# A nanobody against a GGDEF domain-containing protein

The surface this nanobody covers on its target, a GGDEF domain-containing protein, combines a proline-rich loop near the N-terminus with neighbouring helices bearing both charged and hydrophobic side chains. All structures and outcomes here are computed predictions, not laboratory measurements.

Target sequence: MTLGRLPPLEAPAQRLRDRWRDESLAAVWLHDGDWYHPAVDALVEGVVEQRDVTGAAERLGRARARLGVGIGEAMDDITCLYAVVGAEVEPQVLRALSVGWVVGNETAPAPVGLVDPWSGLPTLDYLLLRLRETYGEAARQGKDVTATHALVVVDVAVTQVTRFQRLARAAAMGKVMADTFGDGHPMAVVGPGVYAALVPRDVELGARVRELRTAVDRAAEERGVSAVVRRPPRVWVEGLPPSVDDVPALLGASAT

Starting nanobody: QLQLVESGGGLVQPGGSLRLSCEASGSTLSTYLVAWYRQAPGKQRELVAWILGGDVTDYADSVKGRFTISRDNAKNTVYLQMNSLRPEDTAIYYCAARGVGRGSGEVHWGKGTPVTVSS

A model of the two together, with the target as the first chain:
């Protein structure tokens, strides 16, 4: 009999895994895709048995990236595990997850250019396609798109940002944009630290801009990226040009 | 370091109830996996119930529906409420705790509290 160990108990690991899955699907996971990966079991078993889990975290990060899961979602997911056990996530576990994620992202098949894998947001090319449809619909209806729609632009760019800092910022900002505009408003990453959403000019627009400013400040603080996010964040409503072809130049000039 | 003291055991008739307490000192229990074990004379020690975090729990099949494990962080104490007690529940009950996450893997044991269920 091994003194100093609890008897072999599969149930603690399995119960913790099931609870972690439930918390993560409720709070973090954007798709009903396959949350399970064998590294999940290794993580849970290691946490319960007080073993080093950095190897399992690295494998999980790699697997998440290859499935197109954003780094922000991957980090929030593993944070749910530690929340369930009543502890803070260990820094070396987050580091290992992030290292694995970078490797998995670099070795993933090249996707069609619709989604930026670092933020999880659509690309500028996607936003431009949606804008062409919006301009075209307005023209068919005899309406002026510059009166009915606008862009909300967020610029948090700063200089001297390392690659890992850029990843962490991208994840935080991707979450903020998705939470704010994810109910059908076209959005995109426009450049490093610059994001945009196409919105109707309605009575809620001013409230959305105010909420977005607050959300950016909160997310930067909560995710430890305040040093790489412009303070105060630049958040404004940008009027649409008469021609959709002028939007890329407009967004480029605004990012300065 | 972490020290565990059980209390609440005693003599009870079949169908009766007892509440065992496991009070910790020297450290907080909030991030520990805490379990109750029991050992009847001539038998091996067996798991009864465990608690992790606020509400992740499980029980041995023999006690499900009769025993409830709970935690009071303000008192740094874990409880085992034992209802509908049977003679086969007679044992010395031990509280055990192990940290989760990175650490030594050390299990901390209490001295045990005797429970006798007898007519």
């Amino acid at each position: 009999m091994t003194l100093g160990r609890l008897p072999p108990l599969e149930a603690p690991a399995q119960r913790l895994r099931d609870r972690w899955r439930d918390e993560s699907l409720a709070a973090v996971w954007l798709h009903d895709g396959d949350w399970y990966h064998p590294a999940v079991d290794a993580l849970v078993e290691g946490v319960v048995e007080q073993r080093d889990v950095t190897g399992a975290a690295e494998r999980l990060g790699r697997a998440r990236a290859r499935l197109g899961v954003g780094i922000g979602e991957a980090m929030d997911d593993i944070t749910c595990l530690y929340a369930v056990v009543g502890a803070e996530v260990e820094p070396q576990v987050l580091r290992a997850l992030s290292v694995g994620w970078v490797v998995g992202n670099e070795t993933a098949p090249a996707p069609v250019g619709l989604v930026d894998p670092w933020s999880g947001l659509p690309t500028l090319d996607y936003l431009l396609l949606r804008l062409r449809e919006t301009y075209g619909e307005a023209a068919r209806q005899g309406k002026d798109v510059t009166a009915t729609h606008a862009l909300v632009v967020v610029d948090v760019a700063v200089t001297q940002v390392t690659r890992f800092q850029r990843l962490a910022r991208a994840a935080a900002m991707g979450k903020v944009m998705a939470d704010t505009f994810g109910d059908g408003h076209p959005m995109a990453v426009v450049g490093p630290g610059v994001y945009a959403a196409l919105v109707p000019r309605d009575v809620e627009l001013g409230a959305r801009v105010r909420e977005l400013r607050t959300a950016v400040d909160r997310a930067a603080e909560e995710r430890g990226v305040s040093a790489v996010v412009r303070r105060p964040p630049r958040v404004w409503v940008e009027g649409l040009p008469p021609s959709v072809d002028d939007v890329p130049a407009l967004l480029g000039a605004s990012a300065t | 370091q972490l020290q565990l003291v059980e209390s609440g055991g005693g003599l009870v008739q079949p169908g009766g109830s007892l509440r065992l307490s496991c009070e910790a000192s020297g450290s907080t229990l909030s991030t520990y996996l805490v379990a109750w074990y029991r050992q009847a004379p001539g038998k091996q020690r067996e798991l009864v119930a465990w608690i992790l975090g606020g509400d992740v729990t499980d029980y041995a099949d023999s006690v499900k529906g009769r025993f409830t494990i709970s935690r009071d962080n303000a008192k740094n104490t874990v409880y085992l409420q034992m209802n509908s007690l049977r003679p086969e529940d007679t044992a010395i009950y031990y509280c055990a705790a192990r940290g989760v996450g990175r650490g030594s893997g050390e299990v901390h044991w209490g001295k045990g509290t005797p429970v006798t269920v007898s007519s």

Numbering runs sequentially along each chain rather than following an antibody scheme. Target residues are labelled as such; all others are the binder's. Each variant is compared with the current lead, initially the starting nanobody.

## CDR1 and CDR2

Gain, loss or no change from switching Leu33 to Tyr?

Result: A predicted loss. Leu33, in CDR1, rests against target Leu6. The larger aromatic ring may fit poorly there, but the variant cannot be placed reliably on the target. Leu33 stays.

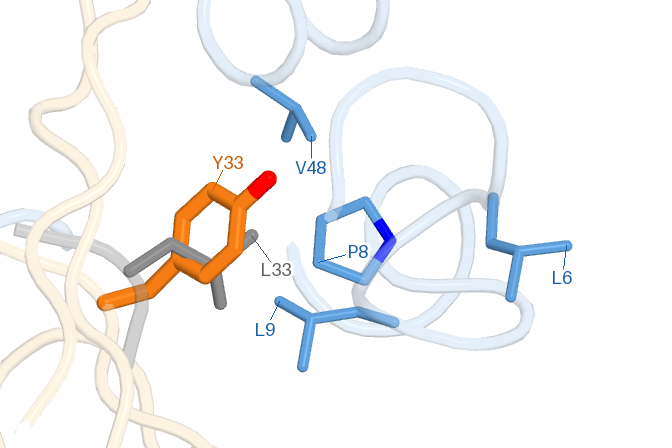
Leu33 to Tyr near target Leu6, Pro8, Leu9 and Val48, with the old side chain gray, the new one orange and target residues blue. Throughout, dashed lines are the polar contacts of just the one model drawn; the discussion ignores those that don't recur across predictions.

Would you expect Gly54 to Arg to destabilise the complex?

Result: No, the modelled complex is likely stabilised. Gly54, in CDR2, has no lasting contact, whereas arginine forms a salt bridge with target Glu23 and a backbone-to-backbone hydrogen bond with target Val84. These apparently outweigh the nearby positive charge of target Arg19 and lost packing on target Val85. This variant becomes the current lead.

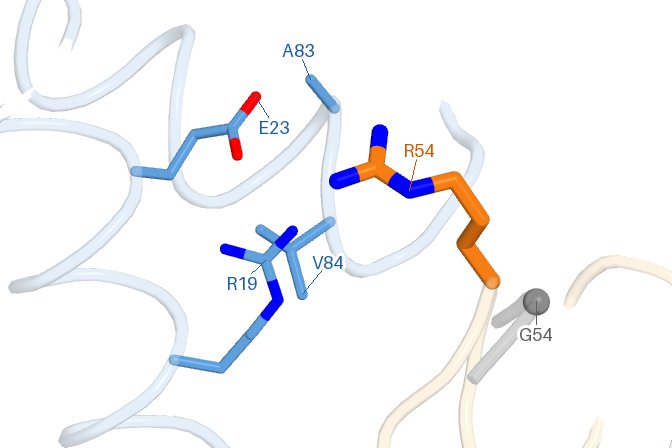
Gly54 to Arg near target Arg19, Glu23 and Val84.

## Contacts across the three CDRs

What happens to binding when the binder carries Arg98 to Leu and Gly101 to Leu?

Result: Predicted binding improves, and both CDR3 changes are kept. Position 98 trades a hydrogen bond to the backbone of target Val48 for packing against target Leu6. Leu101 retains the backbone hydrogen bond with target Val47 and adds contact with target Val47 and Tyr82. Burying hydrophobic surface may help, though neither change can be credited alone.

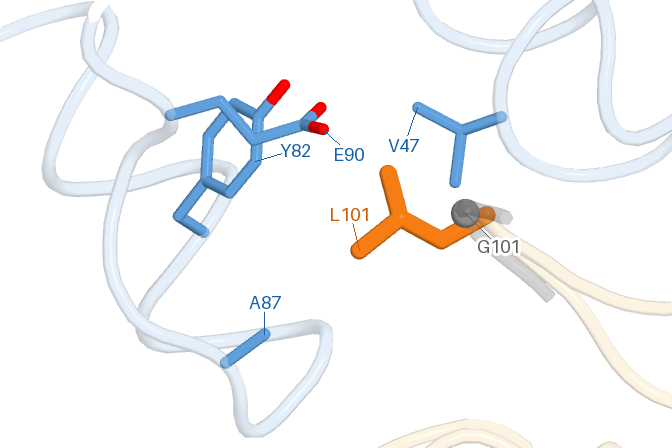
Gly101 to Leu near target Val47 and Tyr82.

Gain, loss or no change from Ser30 to Tyr with Val56 to Gln?

Result: A large predicted loss, so neither is kept. Ser30, in CDR1, only grazes target Val85 and Gly86, while Val56, in CDR2, nestles against target Arg15, Leu16 and Arg19. Polar glutamine may suit that site poorly, but with two changes and no dependable structure, the cause is unresolved.

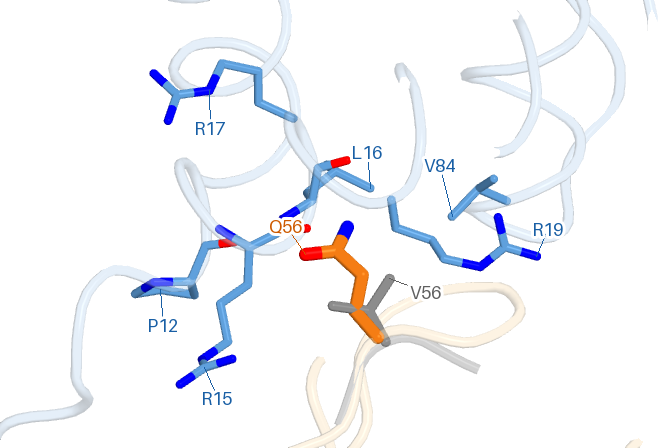
Val56 to Gln, overlaid on the earlier pose, near target Arg15, Leu16 and Arg19.

Would you expect Gly99 to Asn with Gly105 to Tyr to destabilise the complex?

Result: Yes, destabilisation is predicted, and the current lead stands. In CDR3, Asn99 hydrogen-bonds to target Gln50, as the glycine backbone does. Gly105 scarcely reaches the target, whereas tyrosine lies against target Leu6, Pro7 and Leu9 and bonds to that proline's backbone. However, the binder shifts and framework Tyr37 loses its hold on the same proline, so the new contacts may displace better ones.

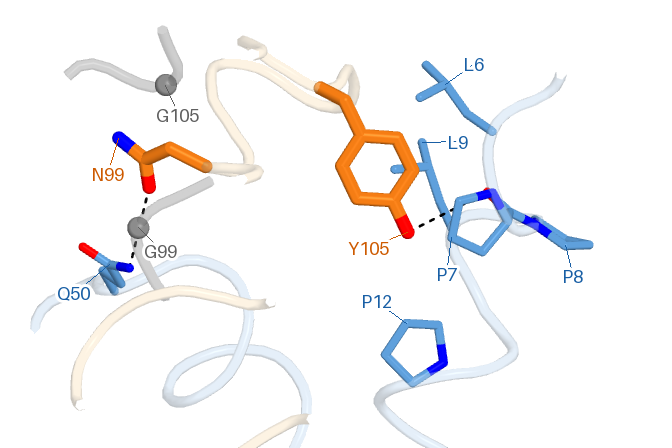
Gly105 to Tyr and Gly99 to Asn near target Leu6, Pro7, Leu9 and Gln50, with the old binder overlaid on the new pose.

What happens to binding with Leu98 to Gln and Gly105 to Leu?

Result: Binding is expected to improve, and this variant becomes the current lead. Gln98 preserves packing against target Leu6 and adds a hydrogen bond to its backbone. Leu105 leans on target Gln50, which glycine only brushes. Framework Leu47 also gains contact with target Pro8. Together, the gains seem to outweigh losing the salt bridge between Arg102 and target Glu90.

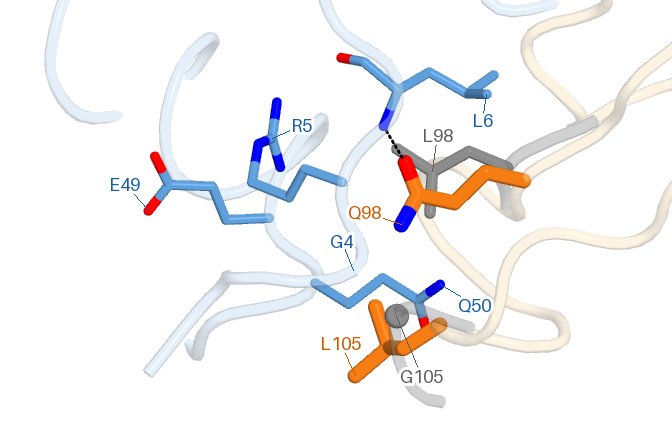
Leu98 to Gln and Gly105 to Leu near target Leu6 and Gln50.

Gain, loss or no change from Thr31 to Val with Val56 to Ile?

Result: A large computed loss, so both are dropped. Position 31, in CDR1, hardly meets the target either way. Ile56 keeps valine's contacts and adds target Val84, while Arg54 stops packing there and Leu52 leaves target Leu16. The extra carbon may crowd its neighbours, but the contacts do not clearly explain so large a loss.

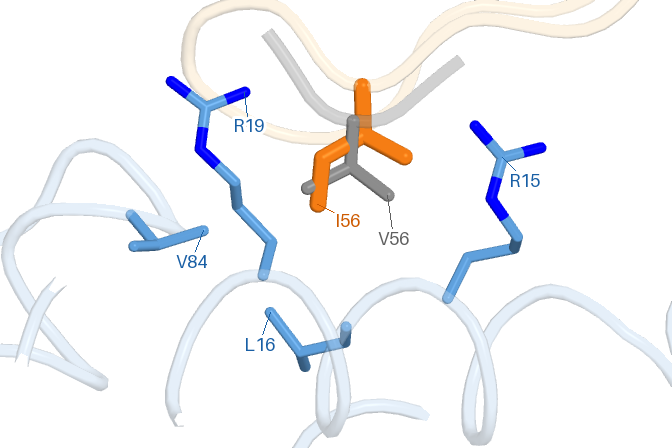
Val56 to Ile near target Arg15, Leu16, Arg19 and Val84.

Would you expect Arg54 to Gly to destabilise the complex?

Result: Yes, the modelled complex is likely destabilised. Glycine gives up the salt bridge with target Glu23, along with the packing and backbone bond at target Val84. This single change supports the value of Arg54, which stays.

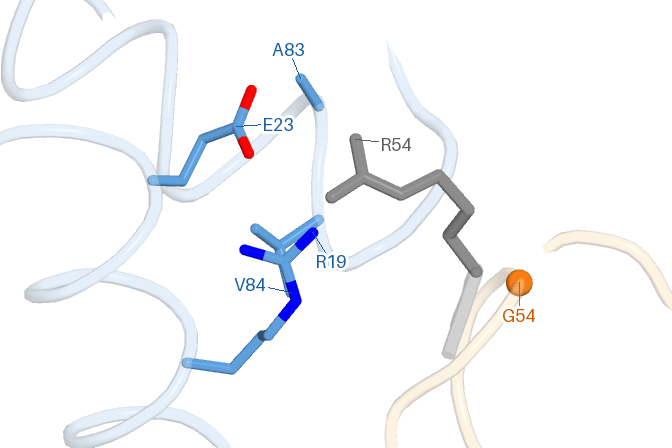
Arg54 to Gly near target Arg19, Glu23 and Val84.

What happens to binding with Leu33 to Ile and Leu101 to Gly?

Result: Predicted binding deteriorates sharply, and both leucines stay. In the current lead, Leu33 contacts target Pro12, and Leu101 sits against target Tyr82 and Val85. Glycine has no side chain to offer and may loosen CDR3, but no trustworthy pose emerges, and Ile33 could also contribute.

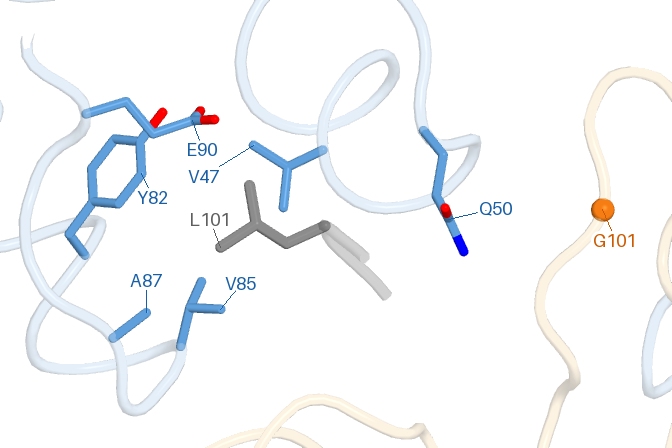
Leu101 to Gly, overlaid on the earlier pose, near target Val47, Tyr82 and Val85.

Gain, loss or no change from Thr31 to Leu with Gly99 to Thr?

Result: A large predicted loss, leaving the current lead in place. Thr31 skims target Val85, Gly86 and Ala87, and the Gly99 backbone hydrogen-bonds to target Gln50. CDR3 may need glycine's backbone freedom, which would also fit the Asn99 variant. However, this variant's placement is uncertain and neither change is isolated.

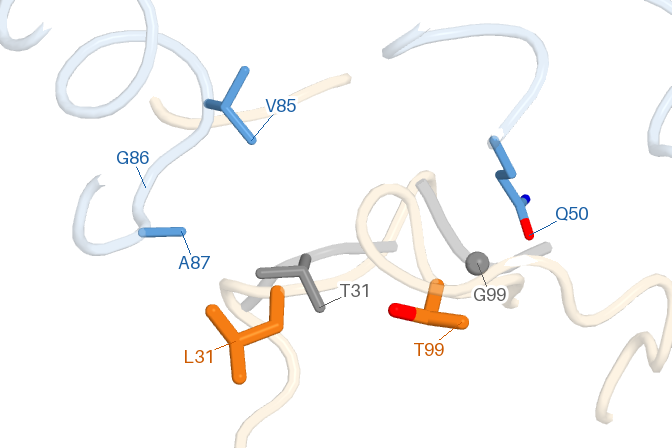
Gly99 to Thr and Thr31 to Leu near target Gln50, Val85, Gly86 and Ala87.

Would you expect Arg54 to Pro with Leu105 to Gly to destabilise the complex?

Result: Yes, strong destabilisation is predicted, and neither is kept. Proline, lacking both a charge and a backbone NH, touches target Gly86 in place of arginine's bonds to target Glu23 and Val84. Gly105 surrenders the packing against target Gln50. Both losses plausibly matter.

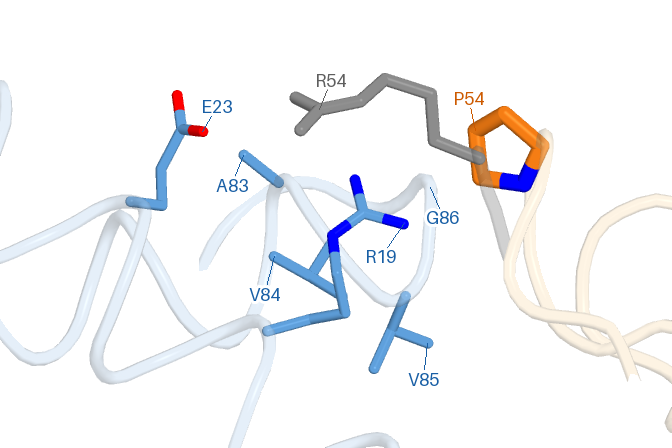
Arg54 to Pro near target Glu23, Val84 and Gly86.

## CDR3 and the target's N-terminal loop

What happens to binding with Gln98 to Arg and Gly103 to Arg?

Result: Binding is expected to deteriorate, so the current lead stands. Arg98 still touches target Leu6, but its hydrogen bond moves to the backbone of target Val48. Arg103 merely retains glycine's backbone bond to target Gln50. Arg102 regains its salt bridge with target Glu90, apparently too little to offset lost packing by Leu33, Leu47 and Arg54.

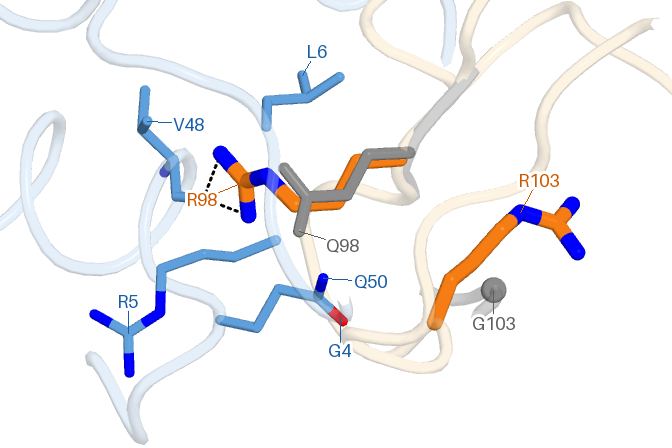
Gln98 to Arg and Gly103 to Arg near target Leu6, Val48 and Gln50.

Gain, loss or no change from switching Gln98 to Trp?

Result: A large predicted loss, so Gln98 stays. Tryptophan presses against target Leu6 and Leu9 but lacks glutamine's bond to the target backbone. The binder shifts, Tyr37 loses its hydrogen bond to target Pro7, and Leu47 leaves target Pro8 and Leu9. The bulky ring probably disturbs how this loop meets the framework.

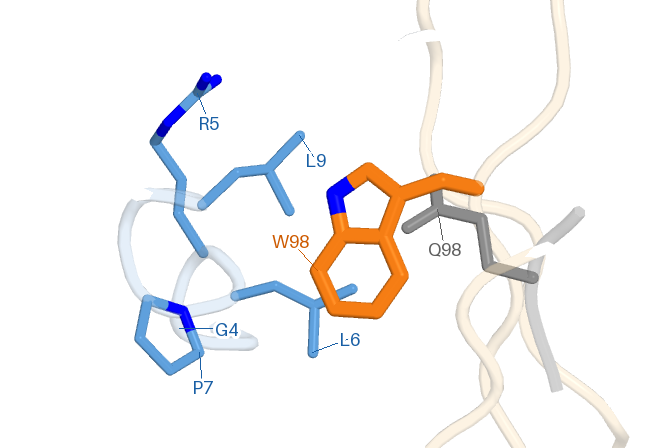
Gln98 to Trp near target Leu6, Pro7 and Leu9.

## CDR2 and CDR3 against the helices

Would you expect Val56 to Ile with Leu101 to Gly to destabilise the complex?

Result: Yes, the modelled complex is much less stable, and both are discarded. Ile56 meets the same residues as valine, but Gly101 loses the backbone bond with target Val47 and the packing on target Tyr82 and Val85. The salt bridge from Arg54 to target Glu23 also disappears. Removing leucine is a plausible cause, though isoleucine may share the blame.

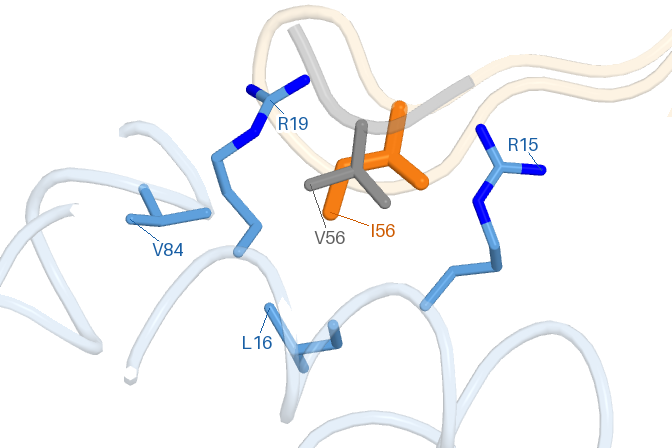
Val56 to Ile near target Arg15, Leu16, Arg19 and Val84.

What happens to binding when the binder carries Leu101 to Val?

Result: Predicted binding deteriorates greatly, and Leu101 stays. Valine holds none of leucine's contacts with target Val47, Tyr82 or Val85, and neighbouring Gly99 and Val100 lose contacts too. Being hydrophobic seems insufficient here: valine is shorter and branches closer to the backbone, which may limit its reach and reshape the loop.

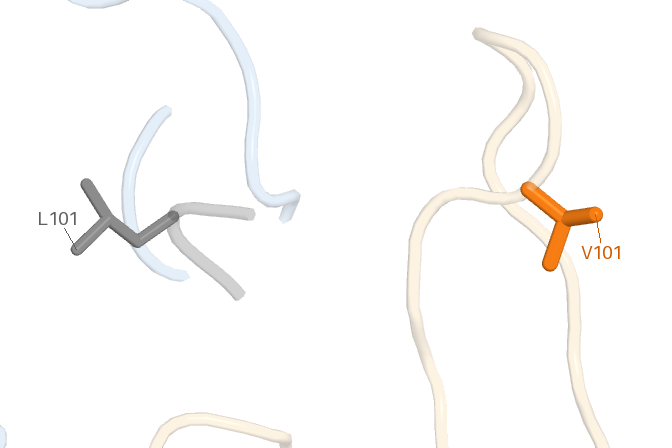
Leu101 to Val, with the old binder overlaid on the new pose.

## The whole interface

The best design carries Gly54 to Arg, Arg98 to Gln, Gly101 to Leu and Gly105 to Leu. It is predicted to bind far better than the starting nanobody, and its interface is modelled with confidence.

Final sequence: QLQLVESGGGLVQPGGSLRLSCEASGSTLSTYLVAWYRQAPGKQRELVAWILGRDVTDYADSVKGRFTISRDNAKNTVYLQMNSLRPEDTAIYYCAAQGVLRGSLEVHWGKGTPVTVSS

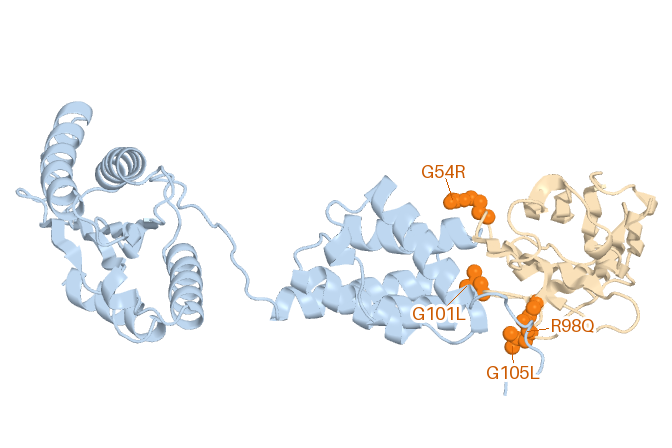
The final complex, with the target pale blue, the binder pale orange and side chains that differ from the start as orange spheres.

Against the helices, the predictions favour arginine at 54, pairing with target Glu23, and leucine at 101, reaching target Tyr82 and Val85. Around them, Trp50, Leu52 and Val56 supply hydrophobic packing, while Asp55 and Asp58, never varied, form salt bridges with target Arg19 and Arg15 respectively.

Along the target's N-terminal loop, they favour glutamine at 98, which both packs and hydrogen-bonds, with framework Tyr37 and Leu47 left in contact. Beside target Gln50, glycine at 99 and leucine at 105 appear preferable, though only paired changes support this.

The predictions argue against tyrosine at 33, tryptophan at 98, shortening Leu101 and removing Arg54. With less certainty, they also discourage replacing Val56 with glutamine or isoleucine.